# Designing a minibinder against a DUF4262 protein

This site, on a DUF4262 domain-containing protein from Pseudomonadota, poses a mixed chemical problem. It combines a strand whose backbone can form hydrogen bonds, a helical surface rich in leucine, and a scattering of charged side chains. A binder has to cover the nonpolar surface without leaving polar groups buried and unpaired.

Target sequence: MALGKFENGIAAHKNAVADAIEHHGIHVRHVPGYAYTVGCSDIGLPELLVEKMPREQSDELLRLLFLAAERRDTPAKSWDEVAVVTPKPGFESLSVDQVKTRLFDARTHYGHWKISAVKVLVPGVPRD

Starting binder, 63 residues: MSKYKITRRKSKDGDEYVIVSDEKGNPLFIIQRKKNGSIIIFFQSTSADDLFFALRILRKFLR

This is the structural model for those sequences.
């Protein structure tokens, strides 16, 4: 009985994520302390994660980066091609363990844990 | 009056730039639209408040 409601909630969330990706190209997940994307893998780039920013700022930054990457005539092979950052680094790879403990919506959408992700370190983003 | 300055420039190669600068004229955020349509973002030294302002302004121009 209660398991059915639990499974319906999971399915509804999965559908909402897929719907966001279909309509906008990415889903941005907001959780306490950080936000991350699902959908950047579909354009050949790591998912983005930003920490310690307010929800609205995180959302705008992540969506602006995705928009810049999506509108390229030649697909970018790294986020460094989309955003030139001074001083470097602008992006830092997440470990496998960080992906597995933080990017649950991405796992749910892609169906596996072979997910590349980077933390956004562009100027103005808190680093500690 | 405005704490930030927004400048639009076009290079002789046809690239377009939107530059968000602080009150001292230092560039904070630059969007380059290459003539082939590709967008490149330049992040300079900024604070969190400056970044947020720049993002909201540039979103208006991207429509």
């Amino acid at each position: 009985m209660a398991l059915g409601k639990f499974e319906n909630g999971i399915a509804a969330h999965k559908n909402a994520v897929a719907d966001a990706i279909e309509h906008h190209g990415i889903h941005v997940r907001h959780v306490p302390g950080y936000a991350y994307t699902v959908g950047c893998s579909d354009i050949g780039l790591p998912e983005l994660l930003v920490e310690k920013m307010p929800r609205e700022q995180s959302d705008e930054l992540l969506r602006l980066l995705f928009l810049a990457a999506e509108r390229r005539d030649t697909p970018a092979k790294s986020w460094d091609e989309v955003a030139v950052v001074t001083p470097k680094p602008g992006f830092e790879s997440l470990s496998v363990d960080q992906v597995k403990t933080r990017l649950f919506d991405a796992r749910t959408h892609y169906g596996h844990w072979k997910i590349s992700a980077v933390k956004v370190l562009v100027p103005g983003v808190p680093r500690d | 009056m405005s704490k930030y300055k927004i400048t639009r420039r076009k290079s002789k190669d046809g690239d377009e730039y939107v530059i968000v600068s602080d009150e001292k004229g230092n560039p904070l955020f630059i969007i380059q639209r290459k003539k082939n349509g590709s967008i490149i973002i330049f992040f300079q030294s900024t604070s969190a408040d400056d970044l947020f302002f720049a993002l909201r302004i540039l979103r208006k121009f991207l429509r």

The structures and binding effects described here come from a prediction model, so they are plausible estimates rather than measurements.

The starting binder pairs its fourth strand with the target strand around V84 and lays its helix against the target helix that carries L61 and L64. Each design is made from, and compared with, the reference, meaning the best design so far. The starting binder is the first reference.

## 1. I39A

Binder I39, in the fourth strand, rests against target A68 and R71. Shortening it to alanine greatly reduces predicted binding. The variant cannot be placed reliably on the target, so its contacts are unknown. The branched side chain probably secures this end of the strand against the target helix in a way that a methyl group cannot.

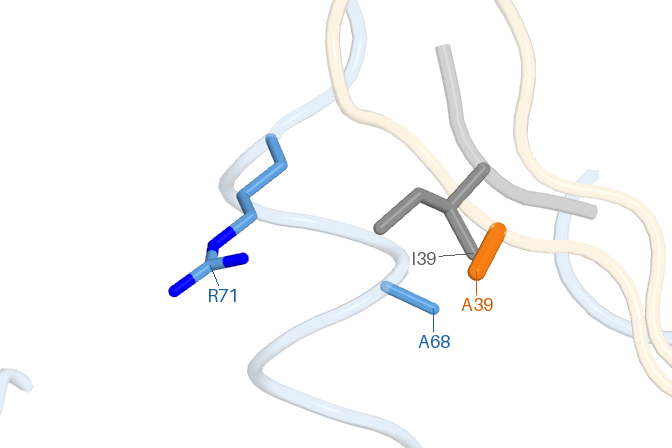
I39A overlaid on the reference pose near target A68 and R71, with the old side chain in gray, the new one in orange and target residues in blue. Throughout, dashed lines are the polar contacts of just the one model drawn; the text follows the consensus of the predictions, so the two can differ.

## 2. L62Y

Tyrosine replaces L62, which sits at the end of the binder helix and contacts target L64 and L67. Predicted binding is reduced. Y62 only grazes target L67 and R71, although binder I41 picks up a contact with target A83. The rigid ring with its polar tip seems to fit this aliphatic patch less well than leucine.

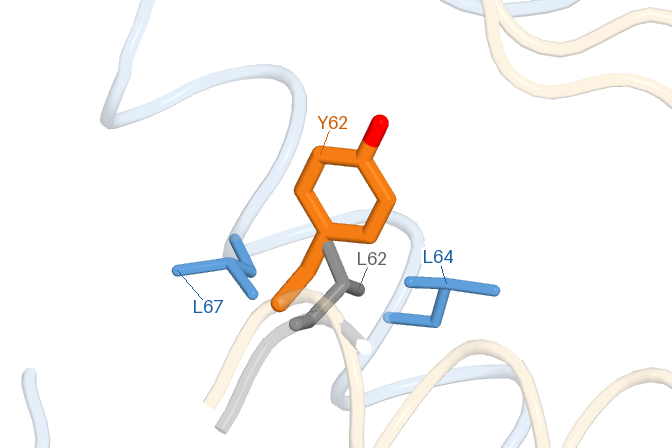
L62Y beside target L64 and L67.

## 3. S45H

Binder S45, in the loop after the fourth strand, lies just within reach of target P123. With histidine here, predicted binding is essentially unchanged, and the mutation is not kept. H45 leans on target T86, and binder L51 gains contact with target V122. Added contacts do not necessarily bring a net benefit.

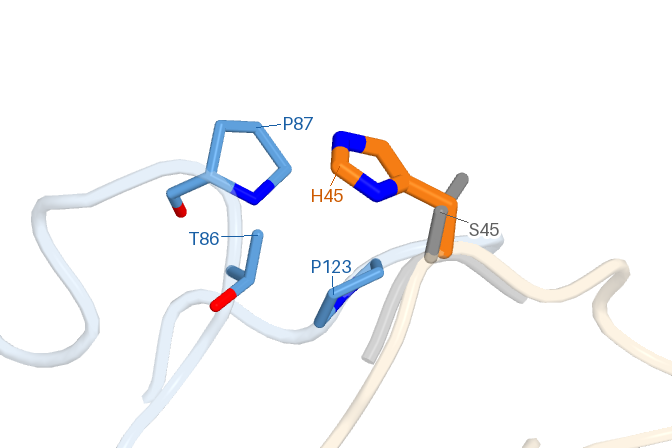
S45H with target T86, P87 and P123.

## 4. I41G+R56K

Binder I41 lies against target L64 and A68 while its backbone hydrogen bonds to target V82 and V84. R56, in the binder helix, touches target E60. Changing them to glycine and lysine sharply reduces predicted binding, and no dependable arrangement of the complex emerges. Glycine is the likelier cause, since it removes a nonpolar side chain and tends to loosen strands, but the two mutations are not tested apart.

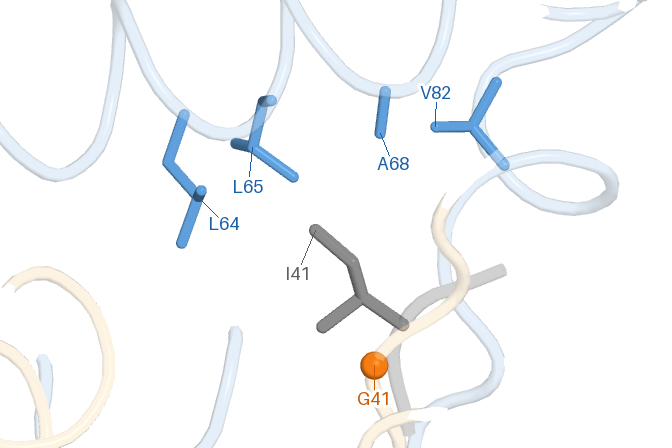
I41G overlaid on the reference pose, with target L64, L65, A68 and V82.

## 5. N36Y+G37D

These mutations sit where a binder loop enters the fourth strand. N36 contacts target D73, and G37 lightly touches target R71 and D73. Predicted binding is much reduced, and the binder's position becomes uncertain. An aspartate could be repelled by target D73, the turn may need glycine's flexibility, or tyrosine may be too bulky. This design cannot distinguish among those explanations.

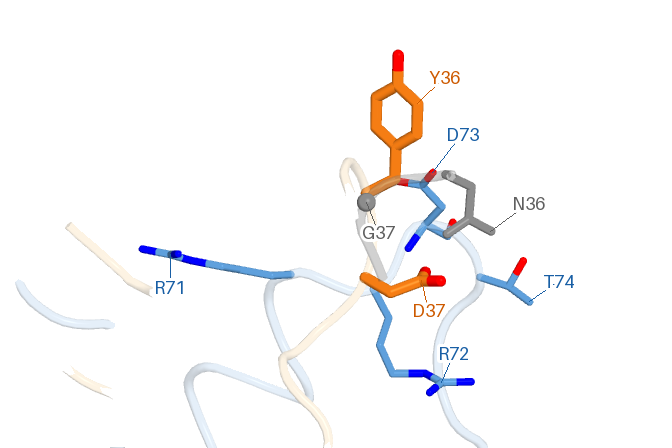
N36Y and G37D overlaid on the reference pose, with target R71, R72, D73 and T74.

## 6. F42T+T46D

Binder F42, in the fourth strand, covers target V84, while T46 in the following loop skims target P123 and G124. They become threonine and aspartate. Predicted binding is greatly improved, and this design becomes the reference.

T42 still contacts target V84, and D46 remains at the fringe of the same target loop. Elsewhere, binder I39 gains packing with target R72, binder L55 reaches target Q57, and the backbone of binder R63 hydrogen bonds to target R71. Binder R33 also no longer sits near the like charge of target R71. Threonine suits strands and may let this one settle more closely, while aspartate may help by offsetting the binder's positive charge. Neither mutation can be credited alone.

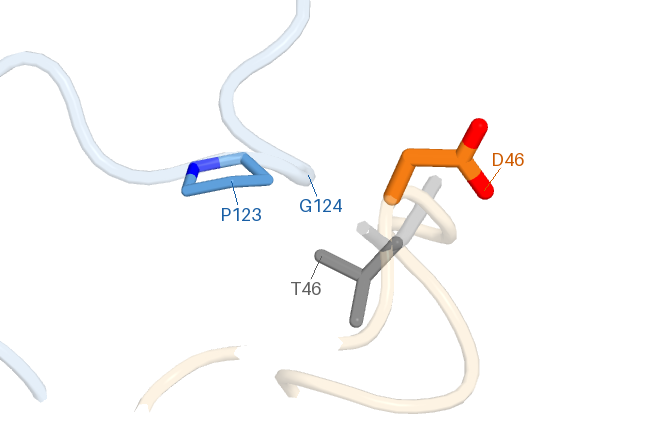
T46D near target P123 and G124.

## 7. F43L

Binder F43 extends from the fourth strand among target L61, L65, A83 and V85, and its backbone pairs with target V84. Leucine in its place strongly reduces predicted binding. L43 contacts target V85 and P123 and pairs with target T86, but no longer reaches the helix leucines. Further along, binder G37 loses its backbone bond to target D73, and binder I39 lets go of target R72. The aromatic ring probably fills a space between the target's helix and strand that leucine cannot span.

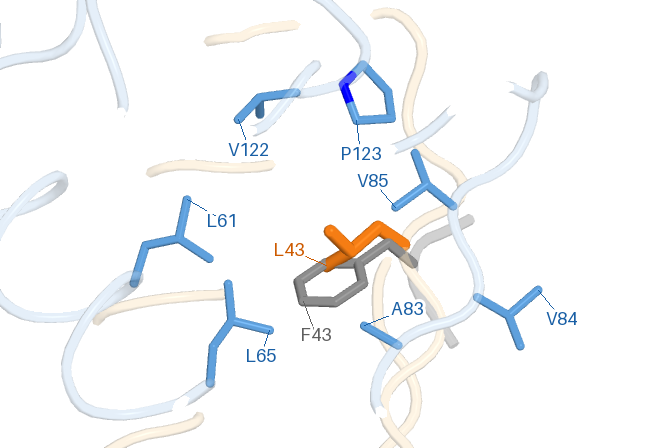
F43L among target L61, L65, A83, V84, V85, V122 and P123.

## 8. L58I

L58, in the binder helix, touches target L64 and is exchanged for its isomer, isoleucine. The result is a large reduction in predicted binding. I58 still touches target L64, but hydrogen bonds rearrange around the start of the fourth strand, and binder I39 loses its packing with target R71. The local contact does not explain the result. Branching next to the backbone may suit the helix, or the binder's own core, less well.

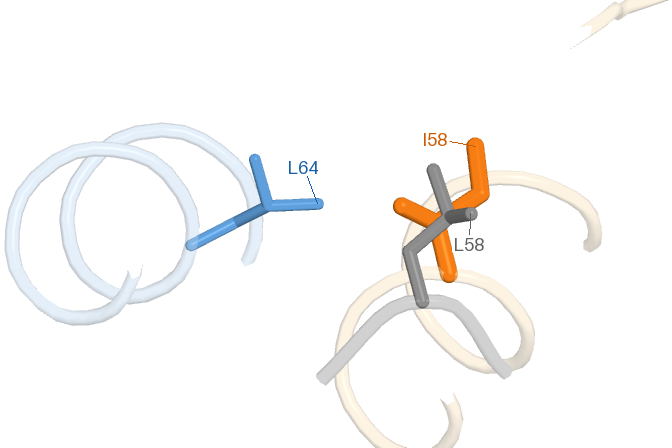
L58I against target L64.

## 9. S45K

Binder loop residue S45, in slight contact with target P123, now becomes lysine. Predicted binding is greatly reduced. K45 makes the same marginal contact, and binder I39 loses its packing with target R72, which hardly accounts for so large an effect. Since histidine is tolerated in the starting binder, the added positive charge is a more plausible cause than size alone, though the two backgrounds differ.

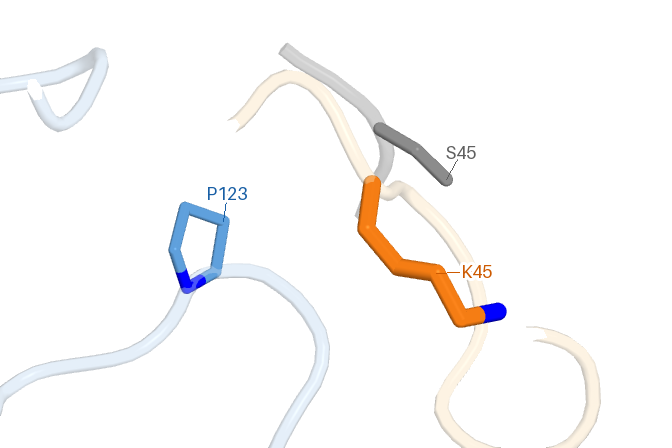
S45K next to target P123.

## 10. I39Q+L55W

Binder I39 lies against target A68, R71 and R72, with a backbone hydrogen bond to the last of these. L55, in the binder helix, contacts target Q57, E60 and L61. With glutamine and tryptophan in their places, predicted binding is severely reduced. The modelled complex is too uncertain for contacts to be read. Losing the nonpolar side chain at 39 would fit design 1, and tryptophan may also crowd the target helix.

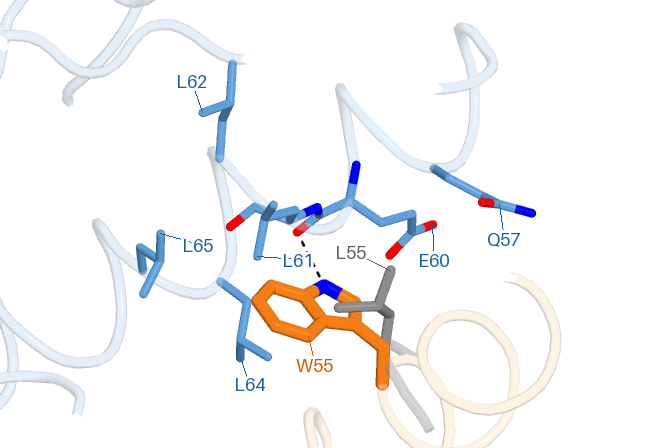
L55W with target Q57, E60, L61, L64 and L65.

## 11. R59V

Binder R59, in the helix, forms a salt bridge with target E60 and lies along target R63 and L64. Replacing it with valine improves predicted binding. The new reference carries F42T+T46D+R59V.

V59 sits against target E60 and L64. Binder I40, F43 and L51 gain contacts with target V84, P123 and G124, respectively, while the backbone bond from binder R63 to target R71 is lost. An exposed salt bridge is often worth little, and this one brings a positive charge near target R63. A compact nonpolar residue probably covers target L64 at lower cost.

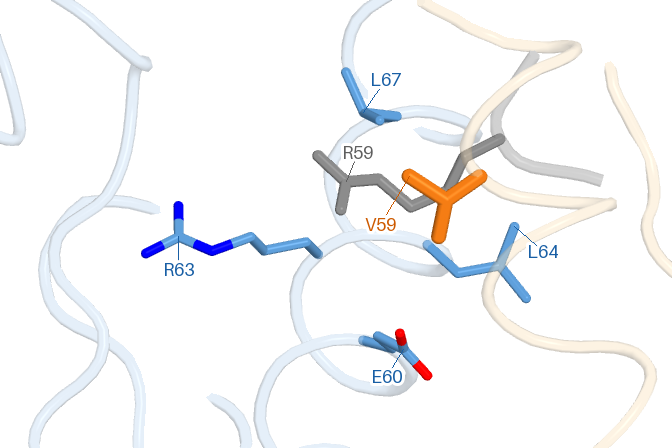
R59V with target E60, R63, L64 and L67.

## 12. A48V+L51F

Both mutations enlarge residues early in the binder helix, where A48 grazes target G124 and L51 rests on it. Predicted binding is reduced by a wide margin. V48 contacts target V122 and G124, and F51 reaches target L61, V122 and P123. The binder shifts and its strand changes register, so that binder I39 pairs with target V84 and leaves target A68 and R71. The added bulk appears to find room at the expense of the original strand alignment.

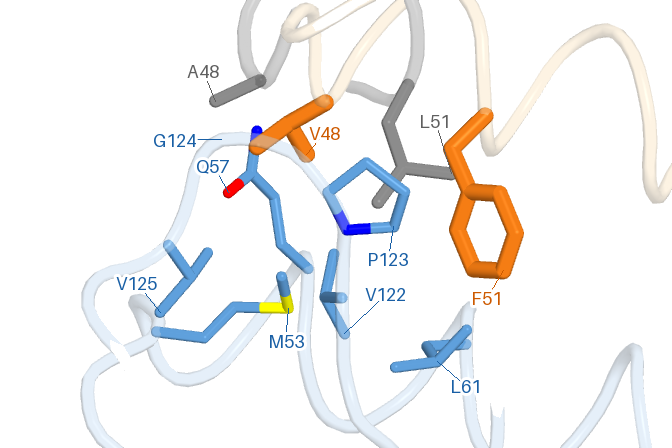
A48V and L51F with target L61, V122, P123 and G124.

## 13. S38Q+L51F

Binder S38, in the fourth strand, has only a glancing contact with target R72. It becomes glutamine, while binder L51, against target G124, becomes phenylalanine. The pair greatly reduces predicted binding. Q38 meets target V84, and F51 lodges among target L61, V85, V122 and P123. The binder moves again, losing its hydrogen bonds to target R72 and D73. Suspicion falls on L51F, the mutation shared with design 12.

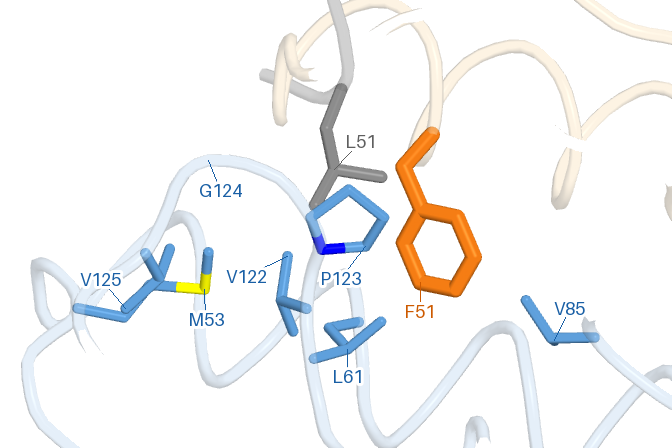
L51F with target M53, L61, V85, V122, P123 and G124.

## 14. L51F

Here the only mutation is phenylalanine for binder L51, the helix residue that touches target G124. Predicted binding is far lower than for the reference. F51 contacts target L61, V85 and P123, and the displaced binder forms backbone bonds to target P123 and G124. Meanwhile binder G37 separates from target D73, and binder I39 from target A68 and R71.

L51F is therefore enough to disrupt the modelled interface. Its new partners all touch binder F43 in the reference, which suggests that the two rings compete for one pocket.

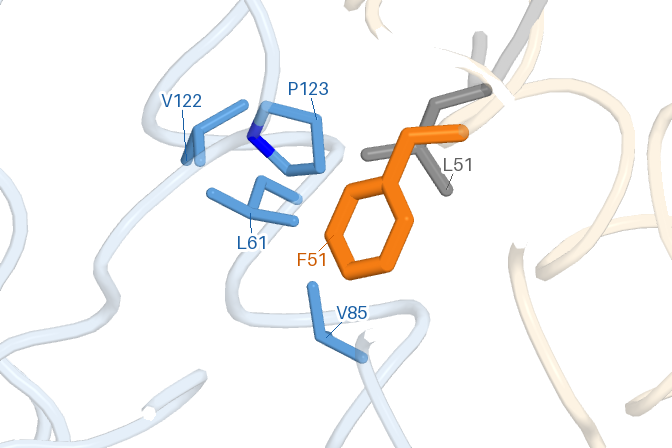
L51F with the reference binder overlaid on the new pose, near target L61, V85, V122 and P123.

## 15. I39A

Alanine is tried at binder position 39 in the current reference, where isoleucine contacts target A68, R71 and R72. As in design 1, predicted binding is greatly reduced. A39 keeps the backbone hydrogen bond to target R72 but none of the packing. The binder shifts, and its I41 comes away from target L64 and A68. This supports the idea that the I39 side chain holds the neighbouring stretch of strand in place.

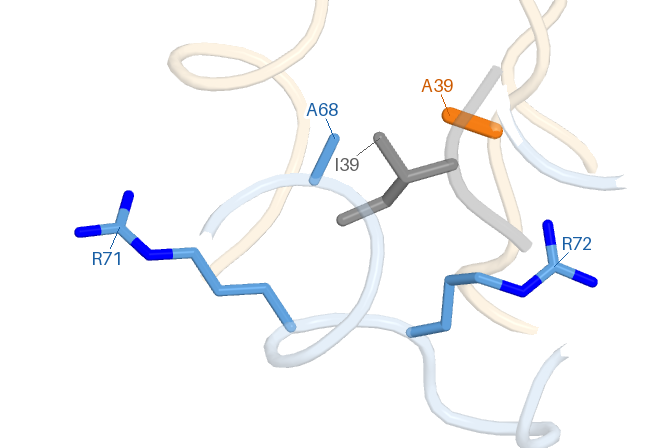
I39A with target A68, R71 and R72.

## 16. I41L+F52N

Binder I41 contacts target L64 and A68 from the paired strand, and F52 in the binder helix covers target M53, P54 and Q57. Substituting leucine and asparagine reduces predicted binding. L41 retains its packing and its backbone bonds to target V82 and V84, and adds target L65. N52 hydrogen bonds to target Q57 but leaves target M53 and P54, while binder I40 and T42 lose touch with target V84. The cost could come from the missing ring, from leucine's weaker preference for strands, or from both.

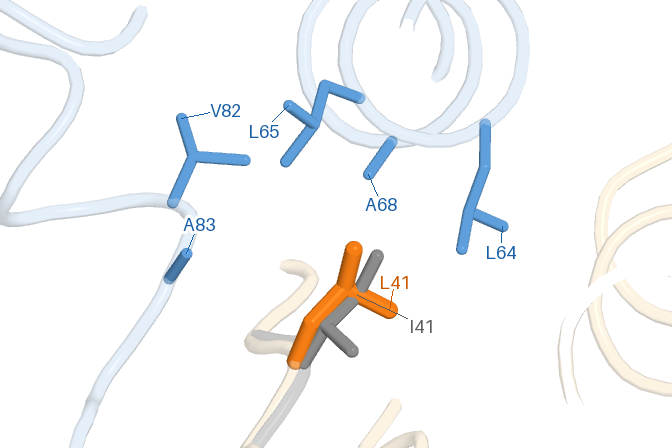
I41L with target L64, L65, A68, V82 and A83.

## 17. V59K

Lysine replaces V59, the binder helix residue lying against target E60 and L64. Predicted binding is sharply reduced. K59 restores a salt bridge to target E60 but gives up target L64, and binder I40 and F43 lose contact with target V84 and V122, respectively. Both arginine and lysine make this salt bridge, and both fare worse than valine. Compact nonpolar packing seems to matter more here than charge pairing.

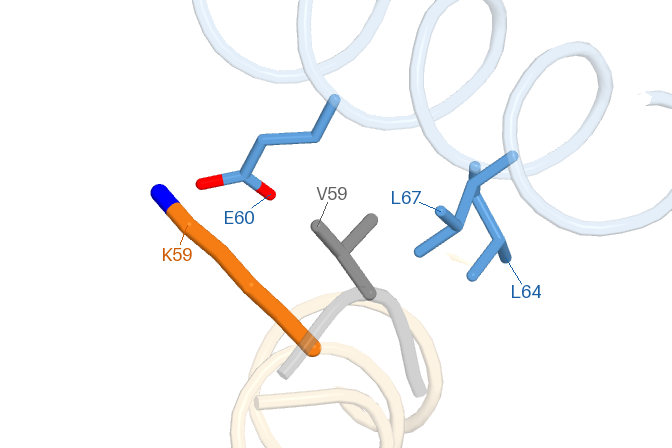
V59K near target E60, L64 and L67.

## 18. F43L

In the current reference, binder F43 is surrounded by target L61, L65, A83, V85, V122 and P123, with backbone bonds to target V84 and T86. Changing it to leucine brings a large reduction in predicted binding, and the binder finds no well-defined position. Together with design 7, this suggests that being nonpolar is not enough, and that the pocket needs the size or flat shape of the ring.

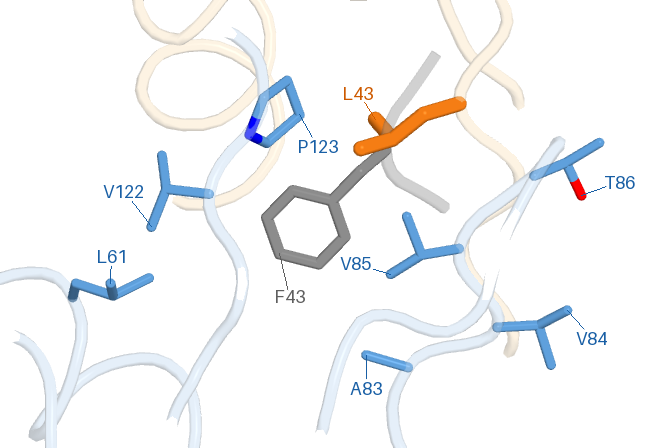
F43L with target L61, A83, V84, V85, T86, V122 and P123.

## 19. S38Q+I39A

Two neighbours in the binder's fourth strand change together: S38, which brushes target R72, and I39, which rests on target A68, R71 and R72. Predicted binding is greatly reduced. The strand slides so that A39 pairs with target V84, and Q38 makes only faint contacts with target R72, D80, E81 and V84. Binder I41 leaves target L64 and A68, as it does with I39A alone. The missing isoleucine is probably sufficient explanation, and glutamine does not compensate.

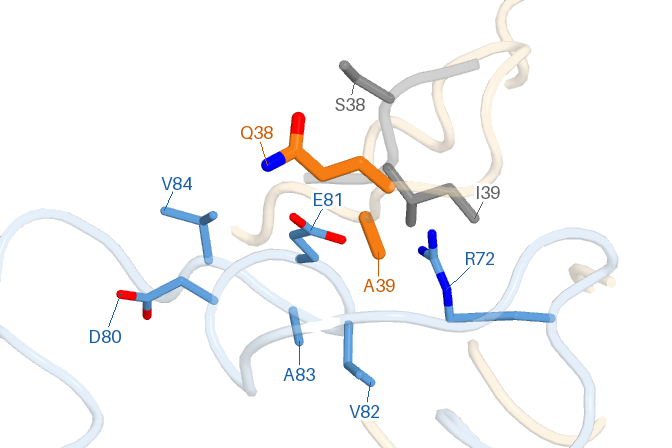
S38Q and I39A with the reference binder overlaid on the new pose, near target R72, D80, E81 and V84.

## The final design

The best design overall is design 11, F42T+T46D+R59V. Its predicted binding is greatly improved over the start, and its interface is modelled with confidence.

Final sequence: MSKYKITRRKSKDGDEYVIVSDEKGNPLFIIQRKKNGSIIITFQSDSADDLFFALRILVKFLR

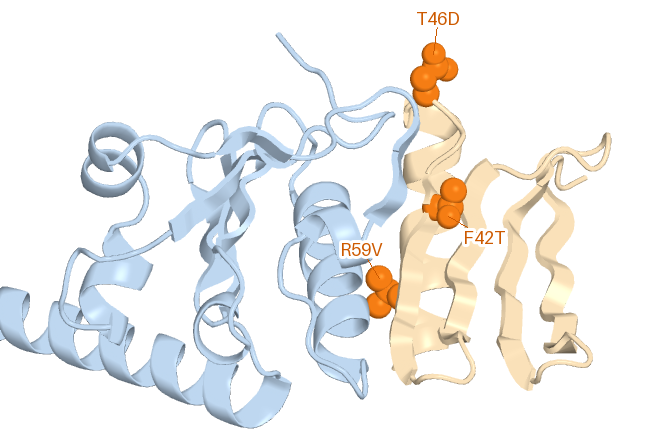
The whole final complex, with the target in pale blue, the binder in pale orange and the side chains that differ from the start as orange spheres.

## What this target wants from a binder

The predictions favor a binder strand whose backbone pairs with target V82, V84 and T86, held in register by nonpolar side chains. The clearest preferences are isoleucine at binder position 39, against target A68 and R71, and phenylalanine at 43, in the pocket around target L61 and V85. Binder I41 and G37 also appear worth keeping, although each is mutated only alongside another residue. Binder T42 and D46 are favored as a pair.

Along the binder helix, the predictions favor aliphatic residues of moderate size: leucine at 51, 58 and 62, and valine at 59 over target L64. Binder F52 and L55 complete this face, with less direct evidence for each.

The changes to avoid, by these predictions, are smaller side chains at binder positions 39 and 43, aromatic rings at 51 and 62, isoleucine at 58, lysine at 45 and positive charge at 59. New contacts tend not to help when they pull the binder strand out of its alignment with the target.